# Side-chain changes in a minibinder against a Pandoraea secretion chaperone

The target is a CesD/SycD/LcrH family type III secretion system chaperone from Pandoraea, possibly a single domain of it. The site considered here is mostly helical, with some loop segments, and mixes nonpolar and charged side chains.

Target sequence: MMAAMSLDTAPPAPGADEAPAILSRFFESGGALRMLADLDEADLARVRAHACHRFAQGQIAAAQRVYFVLATLDQWSFDDWFGLGLCYQRLGQHEQALPCFAKAGLIHASDPRPPYLAGMSYEHAGNREFASKSYDATLRICAQQPQHDKLARSARARRDALNAPSDNTST

Starting minibinder, 63 residues: MPKSLFIEALKSGKLLNKKELAEVLKSDFGIDYSIFEGDDDIFDLLFKSFNKRIYYYKKKYLK

A model of the two together, with the target as the first chain:
């Protein structure tokens, strides 16, 4: 009981006024629309598979629209924010991709892929400083997780290429 | 607090037709109907799911 529903001066019919306050509190507490709409996990998984298929077929704009719907229905879905970010990145829309990867990274802070992909988008946008910082964040996450050694090598290579001086042939 | 067309539908217990759902999706969630071009099955899924929730909410809380 977070809201002061008992502050009503003339209590309404039971249930009617309480339901709107409960729903508002649900969303304020981080609830997702898919939960309220009672969307089946199997149906969402099928829609996501459809988005993946469109992406694989090169229909990136169509895939982007499906991932946008999915991420709107569930703001806590790592896969849908990650997929949406990939779509924006493939379309060259780095300003839109970056918030998607940031959200995915917040949902799964131990996954090094969102900061790695953010680094690539910053690089394409010409922001070398933030690209380098993003690859550093990738490396910090990978350092605690040996299963990510391949990604760590790639992130290091990209960071080192960004920092290479023009008159230096070492490292 | 901004008004929600979905919350209003829940409070009234009135099921939505497809045009009304499209308005809810755009107003409340920023999902324009054009997003479903070529994917009408996805819109139909949302249509059934939102109305199913409104129906069960009415039965549980309104009458």
């Amino acid at each position: 009981m977070m809201a002061a529903m008992s502050l009503d001066t003339a209590p309404p019919a039971p249930g009617a006024d309480e339901a709107p306050a409960i729903l508002s509190r649900f969303f304020e507490s981080g609830g997702a629309l898919r939960m309220l709409a009672d969307l089946d996990e199997a149906d969402l998984a099928r829609v996501r598979a459809h988005a993946c298929h469109r992406f694989a077929q090169g229909q990136i704009a169509a895939a982007q629209r499906v991932y946008f719907v999915l991420a709107t229905l569930d703001q806590w879905s790592f896969d849908d924010w990650f997929g949406l970010g990939l779509c924006y990145q493939r379309l060259g829309q780095h300003e839109q991709a970056l918030p998607c990867f940031a959200k995915a990274g917040l949902i799964h802070a131990s996954d090094p892929r969102p900061p790695y992909l953010a680094g690539m988008s910053y690089e394409h946008a010409g922001n070398r400083e933030f690209a380098s910082k993003s690859y550093d964040a990738t490396l910090r996450i990978c350092a605690q997780q040996p299963q990510h050694d391949k990604l760590a090598r790639s992130a290091r290579a990209r960071r080192d290429a960004l920092n290479a001086p023009s008159d230096n042939t070492s490292t | 607090m901004p008004k929600s067309l979905f919350i209003e539908a829940l409070k009234s217990g009135k099921l939505l037709n497809k045009k009304e759902l499209a308005e809810v999706l755009k107003s409340d969630f920023g999902i324009d109907y054009s997003i479903f071009e070529g994917d009408d099955d996805i819109f139909d899924l949302l249509f059934k799911s939102f109305n199913k929730r409104i129906y069960y909410y009415k039965k549980k809380y309104l009458k």

All structures and binding effects are model predictions, and experiments might give different results. Each mutant is made from, and compared with, the working design, meaning the best design up to that point. Target residues are marked as such; all others belong to the binder.

## 1. I35K, K52S and R53D

The first mutant combines I35K in a loop with K52S and R53D in helix 3. The starting design cannot be placed reliably on the target, so the old residues have no assignable contacts. Together the changes are predicted to impair binding and are dropped. The mutant's placement is also uncertain, leaving no contacts to explain the result.

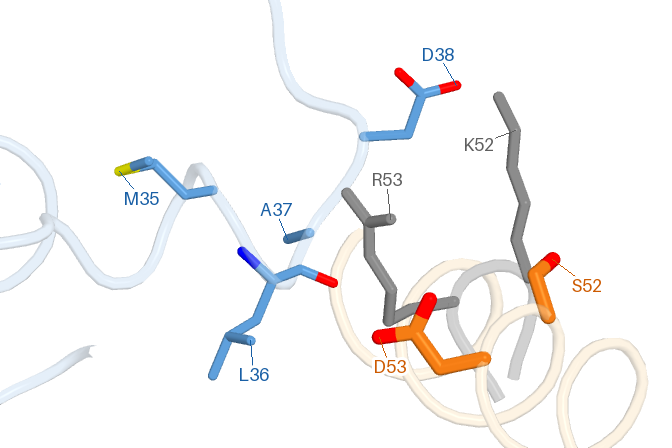
R53D and K52S near target M35, L36, A37 and D38, with old side chains in gray, new ones in orange and target residues in blue. In every panel, a dashed line is a polar contact in that particular model; some don't hold up in repeat predictions, and the text doesn't count them.

## 2. I7L

I7L moves the branch point of a helix 1 side chain that has no established partners. The change is predicted to be neutral, and the starting design stays. L7 rests against target A19 and L23, a reasonable nonpolar match that brings no evident advantage.

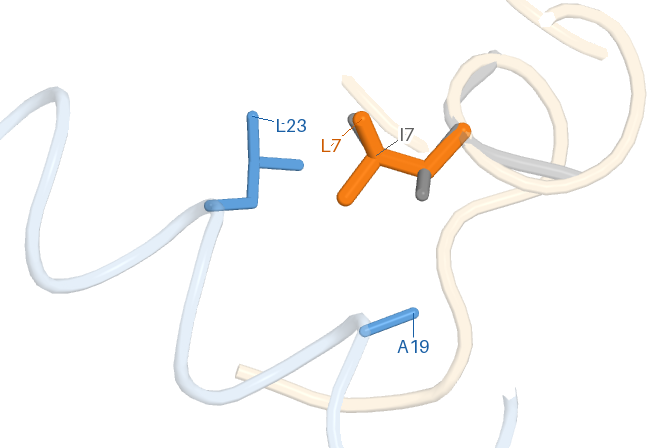
I7L beside target A19 and L23, with the old binder superimposed on the new pose.

## 3. G38E

G38E adds an acidic side chain at a loop glycine whose contacts are likewise undefined. Predicted binding is essentially unchanged, so glycine is retained. The binder still lacks a dependable position on the target.

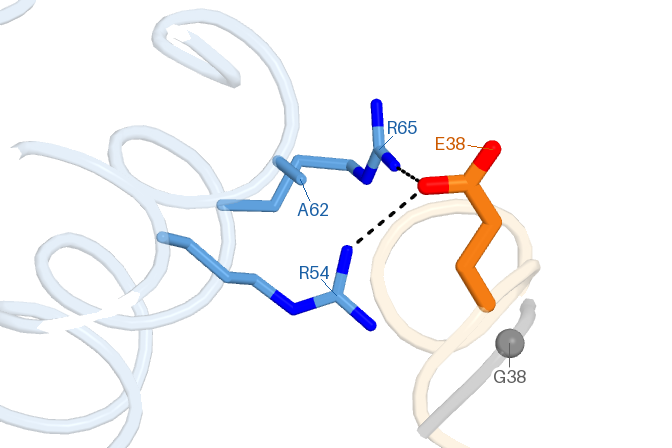
G38E with target R54, A62 and R65.

## 4. D41W

In helix 3, D41W replaces a small acidic residue, also without known partners, with a large aromatic one. The change is predicted to stabilize the complex greatly, and this mutant becomes the working design. The binder now has a defined position, with W41 lying against target R46, V47 and H50. The broad indole probably serves as an anchor, since it can cover valine and lie along arginine and histidine side chains in a way aspartate cannot.

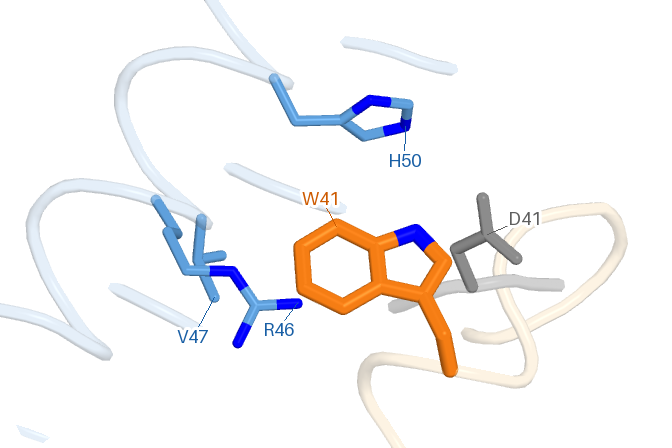
D41W with target R46, V47 and H50.

## 5. F50K

F50K puts a charge in helix 3 where phenylalanine contacts target L33 and A37. It is predicted to be strongly deleterious and is discarded. K50 finds no lasting partner, and the binder sits differently on the target. This nonpolar patch offers nothing to offset the burial of a charge, so the change likely removes an anchor.

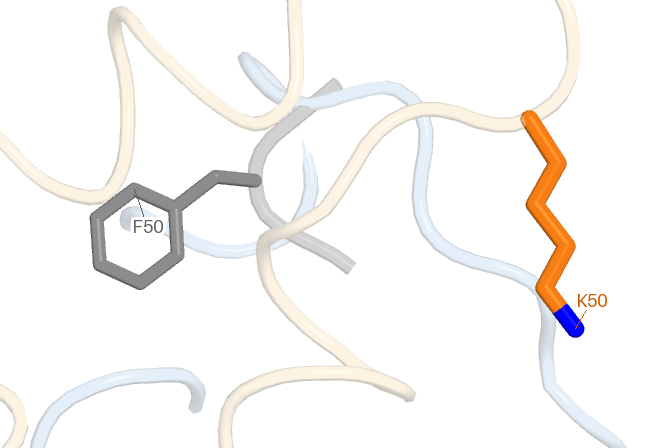
F50K, with the old binder overlaid on the new pose and no target residue near enough to draw.

## 6. I35E

I35E alters a loop residue that lies against target R65 and F68 and hydrogen-bonds to that arginine through its backbone. The prediction is impaired binding, so isoleucine stays. E35 only grazes target R65, and the binder shifts. I31 gains contact with target F68 and V69, and F36 with target R65, but F6 leaves target L36 and the G38 backbone loses its hydrogen bond to target R54. Nonpolar packing appears more useful here than a charge complementary to arginine.

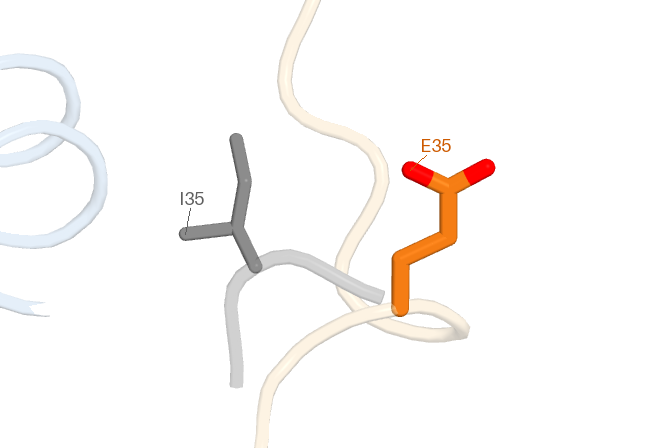
I35E, with the old binder superimposed on the new pose and no target residue within drawing range.

## 7. L16F

L16F enlarges a loop residue that has no persistent contact with the target. The complex is predicted to be about as stable as before, and the change is not kept. F16 also fails to engage the target, which may explain the result. The binder shifts, gaining an E37 backbone hydrogen bond to target R65 while I7 loses contact with target P20.

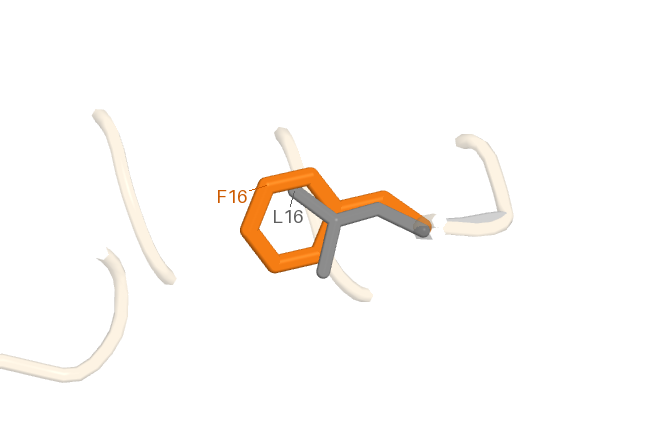
L16F, with the old binder overlaid on the new pose and no target residue close enough to show.

## 8. K14V, S34E and R53L

The loop changes K14V and S34E accompany R53L in helix 3. K14 has no regular partner, and S34 only brushes target R65. R53 hydrogen-bonds to the backbone of target M35 and L36, lies against target L36 and D38, and forms a salt bridge with the latter. The combination is predicted to destabilize the complex and is set aside.

V14 and E34 are as detached as their predecessors, while L53 keeps only the packing against target L36, a contact that F6 loses. Leucine cannot supply arginine's polar interactions, a plausible cause, although this mutant does not isolate it.

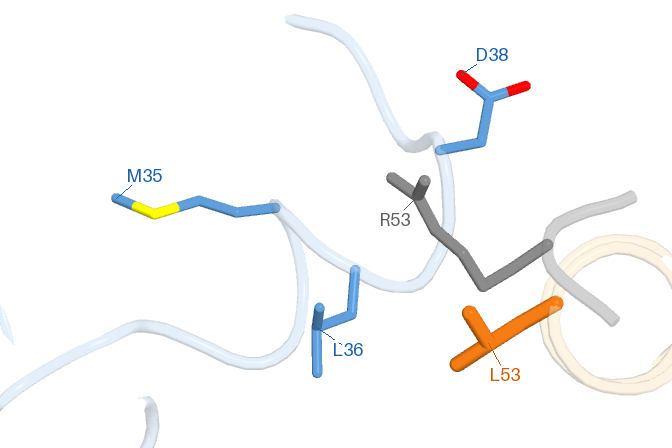
R53L with target M35, L36 and D38.

## 9. K11F

K11F replaces a helix 1 lysine that makes only glancing contact with target A16 and P20. The change is predicted to improve binding and joins D41W in the working design. F11 settles against target A13 and P14, whose nonpolar side chains probably suit a ring better than a flexible, charged chain.

An accompanying shift may also contribute. F29 reaches target F27 and L36, and the E37 backbone bonds to target R65, although packing is lost between I7 and target P20 and between R53 and target L36.

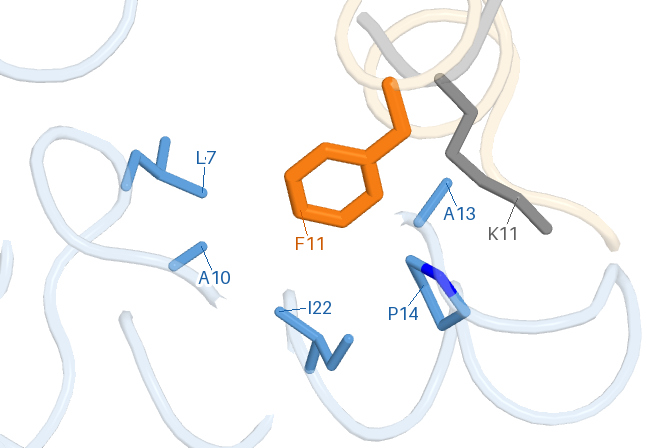
K11F among target L7, A10, A13, P14 and I22, with the old binder superimposed on the new pose.

## 10. P2N, I7L and S27Y

This mutant carries P2N near the N terminus, I7L in helix 1 and S27Y in helix 2. P2 skims target P20, I7 contacts target A19 and L23, and S27 has no stable partner. The set is predicted to be neutral and is not adopted. Each new residue repeats its predecessor's contact pattern, again suggesting that leucine can stand in for isoleucine at position 7.

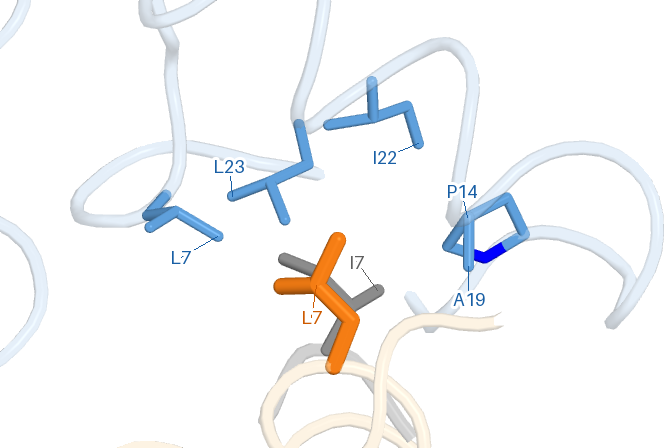
I7L with target L7, P14, A19, I22 and L23.

## 11. S34E

S34E is now made alone, at the loop serine on the fringe of target R65. No appreciable effect on binding is predicted, and serine remains. E34 stays marginal and forms no salt bridge. This points toward R53L or K14V as the source of the loss in mutant 8, though the working design has since changed.

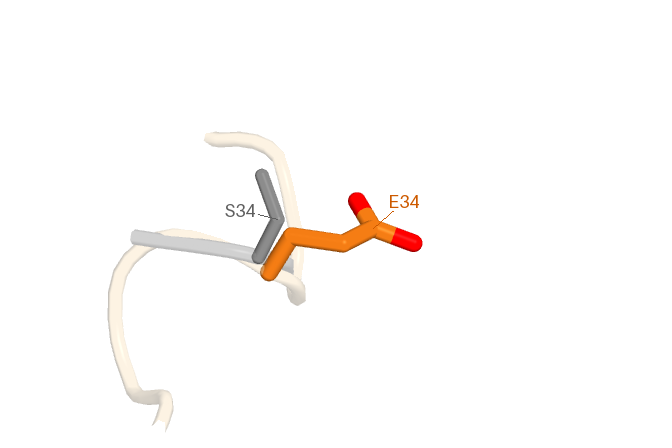
S34E, with no target residue near enough to draw.

## 12. F11H, D39N and K60R

F11H, D39N and K60R alter helix 1, a loop and helix 3, respectively. F11 contacts target A13 and P14, and K60 just reaches target D8. D39 rests against and hydrogen-bonds to target H50, and forms a salt bridge with target R54. Overall the mutant is predicted to be neutral, leaving the working design in place.

H11 only brushes target P20 and L23, N39 keeps just the hydrogen bond to target H50, and R60 has no lasting contact. As the binder shifts, I7 leaves target A19, F29 trades target F27 and L36 for target L73, and I31 meets target V69 and L73. The new packing may offset the losses.

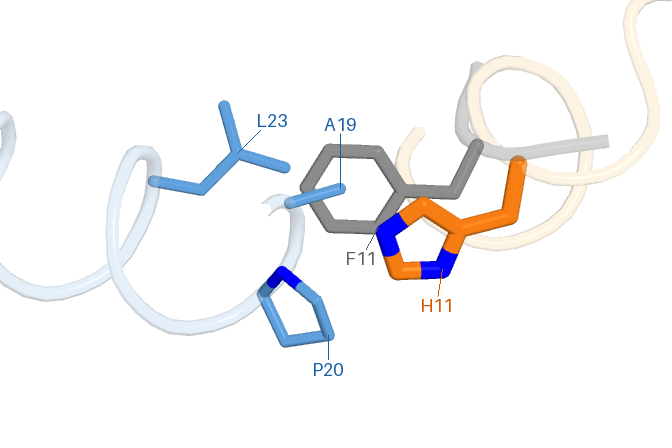
F11H near target A19, P20 and L23, with the old binder overlaid on the new pose.

## 13. F29Y, D39Q and S49A

Here F29Y in helix 2 is combined with D39Q in the loop and S49A in helix 3. F29 sits against target F27, L33 and L36, D39 engages target H50 and R54, and S49 contacts target A37 and L39. A large destabilization is predicted, and the mutant is rejected.

Y29 loses target L36. Q39 gives up the salt bridge but hydrogen-bonds to target H50, R54 and the A62 backbone. A49 packs with target D38 and L39 and bonds to that aspartate backbone to backbone, while the I35 backbone gains a bond to target R65. A hydroxyl in a nonpolar patch or an overlong side chain at position 39 could be responsible, but the effects cannot be separated.

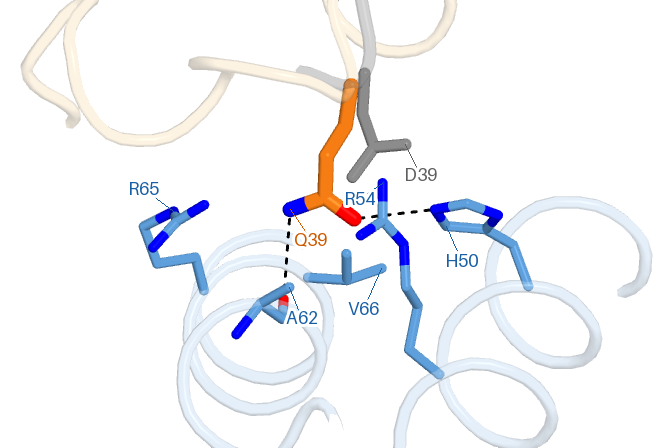
D39Q with target H50, R54, A62, R65 and V66.

## 14. P2N, S49A and K52R

P2N and S49A recur alongside K52R in helix 3. P2 grazes target P20, S49 touches target A37 and L39, and K52 forms a salt bridge with target D38. The combination is predicted to be beneficial, and all three changes enter the working design.

N2 remains peripheral. A49 again packs with target D38 and L39 and makes the backbone hydrogen bond, while R52 keeps the salt bridge and adds packing against target D38. F50 gains target L36. R53 exchanges its contacts with target D38 and its bond to the target L36 backbone for packing and a backbone bond at target A37. A closer fit along this target loop is a likely explanation, though no single change can be credited. S49A now seems less likely to have caused the loss in mutant 13.

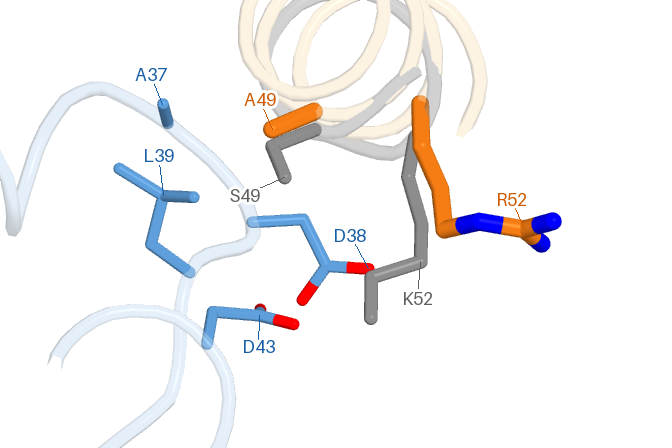
S49A and K52R with target A37, D38, L39 and D43.

## 15. I7Y, F36I and F50T

I7Y, F36I and F50T all alter nonpolar interface residues. I7 contacts target A19 and L23, loop residue F36 contacts target V69, and F50 covers target L33, L36 and A37. The changes are predicted to impair binding severely, and none is kept.

Y7 adds target I22, but I36 and T50 scarcely reach target V69 and A37, respectively. F29 also loses target L23, F27 and L36, although I31 gains target V69 and R53 bonds to the target L36 backbone. Removing the phenylalanine rings probably leaves the interface underfilled, consistent with F50K, though each change's share is unknown.

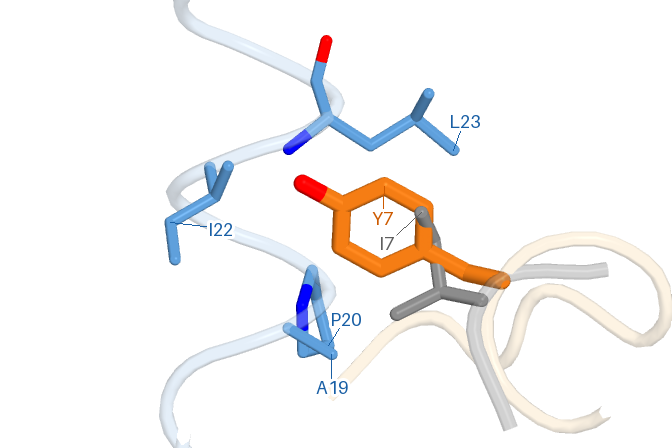
I7Y with target A19, P20, I22 and L23.

## 16. I35Q

I35Q places an uncharged polar residue where isoleucine lies against target R65 and F68. It is predicted to be deleterious and is not carried forward. Q35 bonds to target R65 through its backbone but loses the packing. Elsewhere, F11 leaves target A13 and R53 loses a salt bridge with target D8. Since glutamate also fared poorly, lost nonpolar contact is a likelier cause than charge.

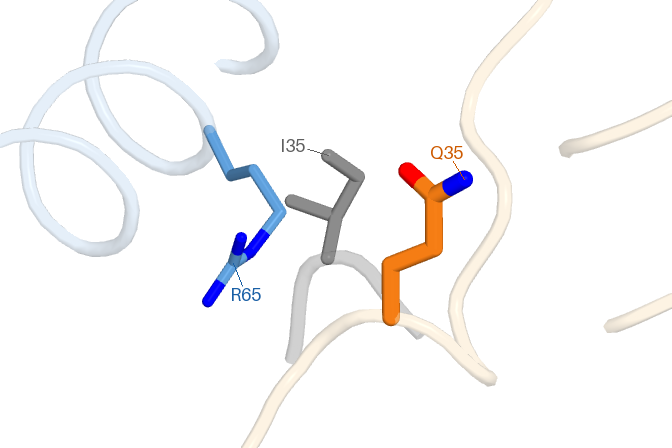
I35Q near target R65, with the old binder superimposed on the new pose.

## 17. N2S, F6Y and E37K

The loop changes N2S and E37K accompany F6Y in helix 1. N2 skims target P20, F6 contacts target L7 and L36, and the E37 backbone bonds to target R65. Predicted stability hardly changes, and the working design stands.

S2 has no persistent contact, and K37 keeps the backbone bond, which requires no particular side chain. Y6 loses target L7 but stays against target L36 and hydrogen-bonds to its backbone, while Y61 gains target A10. These exchanges may roughly cancel.

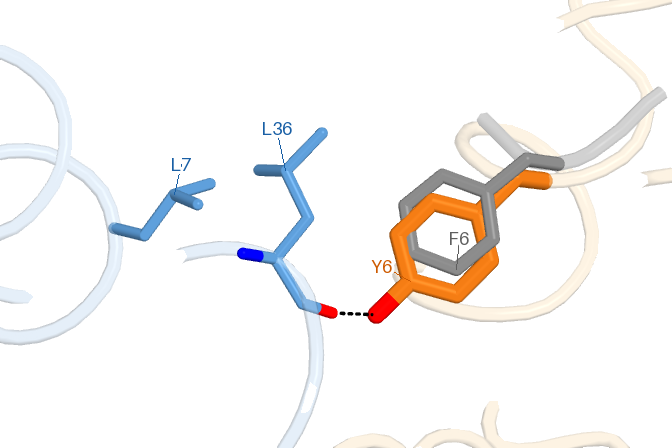
F6Y with target L7 and L36.

## Final design and preferences of the site

The best design overall is mutant 14, which carries P2N, K11F, D41W, S49A and K52R. It is predicted to bind far better than the starting design, and its interface is modelled with confidence.

Final sequence: MNKSLFIEALFSGKLLNKKELAEVLKSDFGIDYSIFEGDDWIFDLLFKAFNRRIYYYKKKYLK

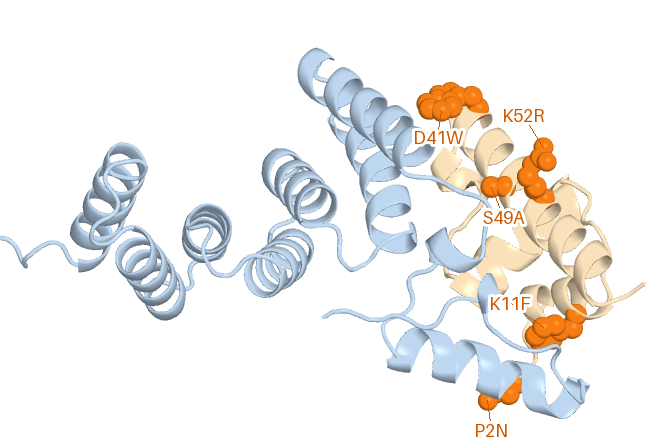
The final complex, with the target in pale blue, the binder in pale orange and side chains that differ from the start as orange spheres.

The predictions favor large nonpolar side chains at the main contact points. The clearest cases are tryptophan at binder position 41, against target R46, V47 and H50, and phenylalanine at 50, against target L33, L36 and A37. Isoleucine is preferred at 35, beside target R65 and F68, and phenylalanine is preferred to lysine at 11. F29 and F36 appear worth keeping, though they were changed only in combination. Either isoleucine or leucine serves at 7, while L10, I31, I42, L45 and L46 add packing but were never varied.

Along the target loop from A37 to L39, the favored combination is a small alanine at binder position 49 with arginines at 52 and 53. At 39, a short hydrogen-bonding side chain appears to suit target H50.

The predictions argue against polar replacements at 35 and 50, and against giving up nonpolar packing merely to add hydrogen bonds. Adding glutamate near target R65, or bulk at positions that do not reach the target, brings no predicted gain.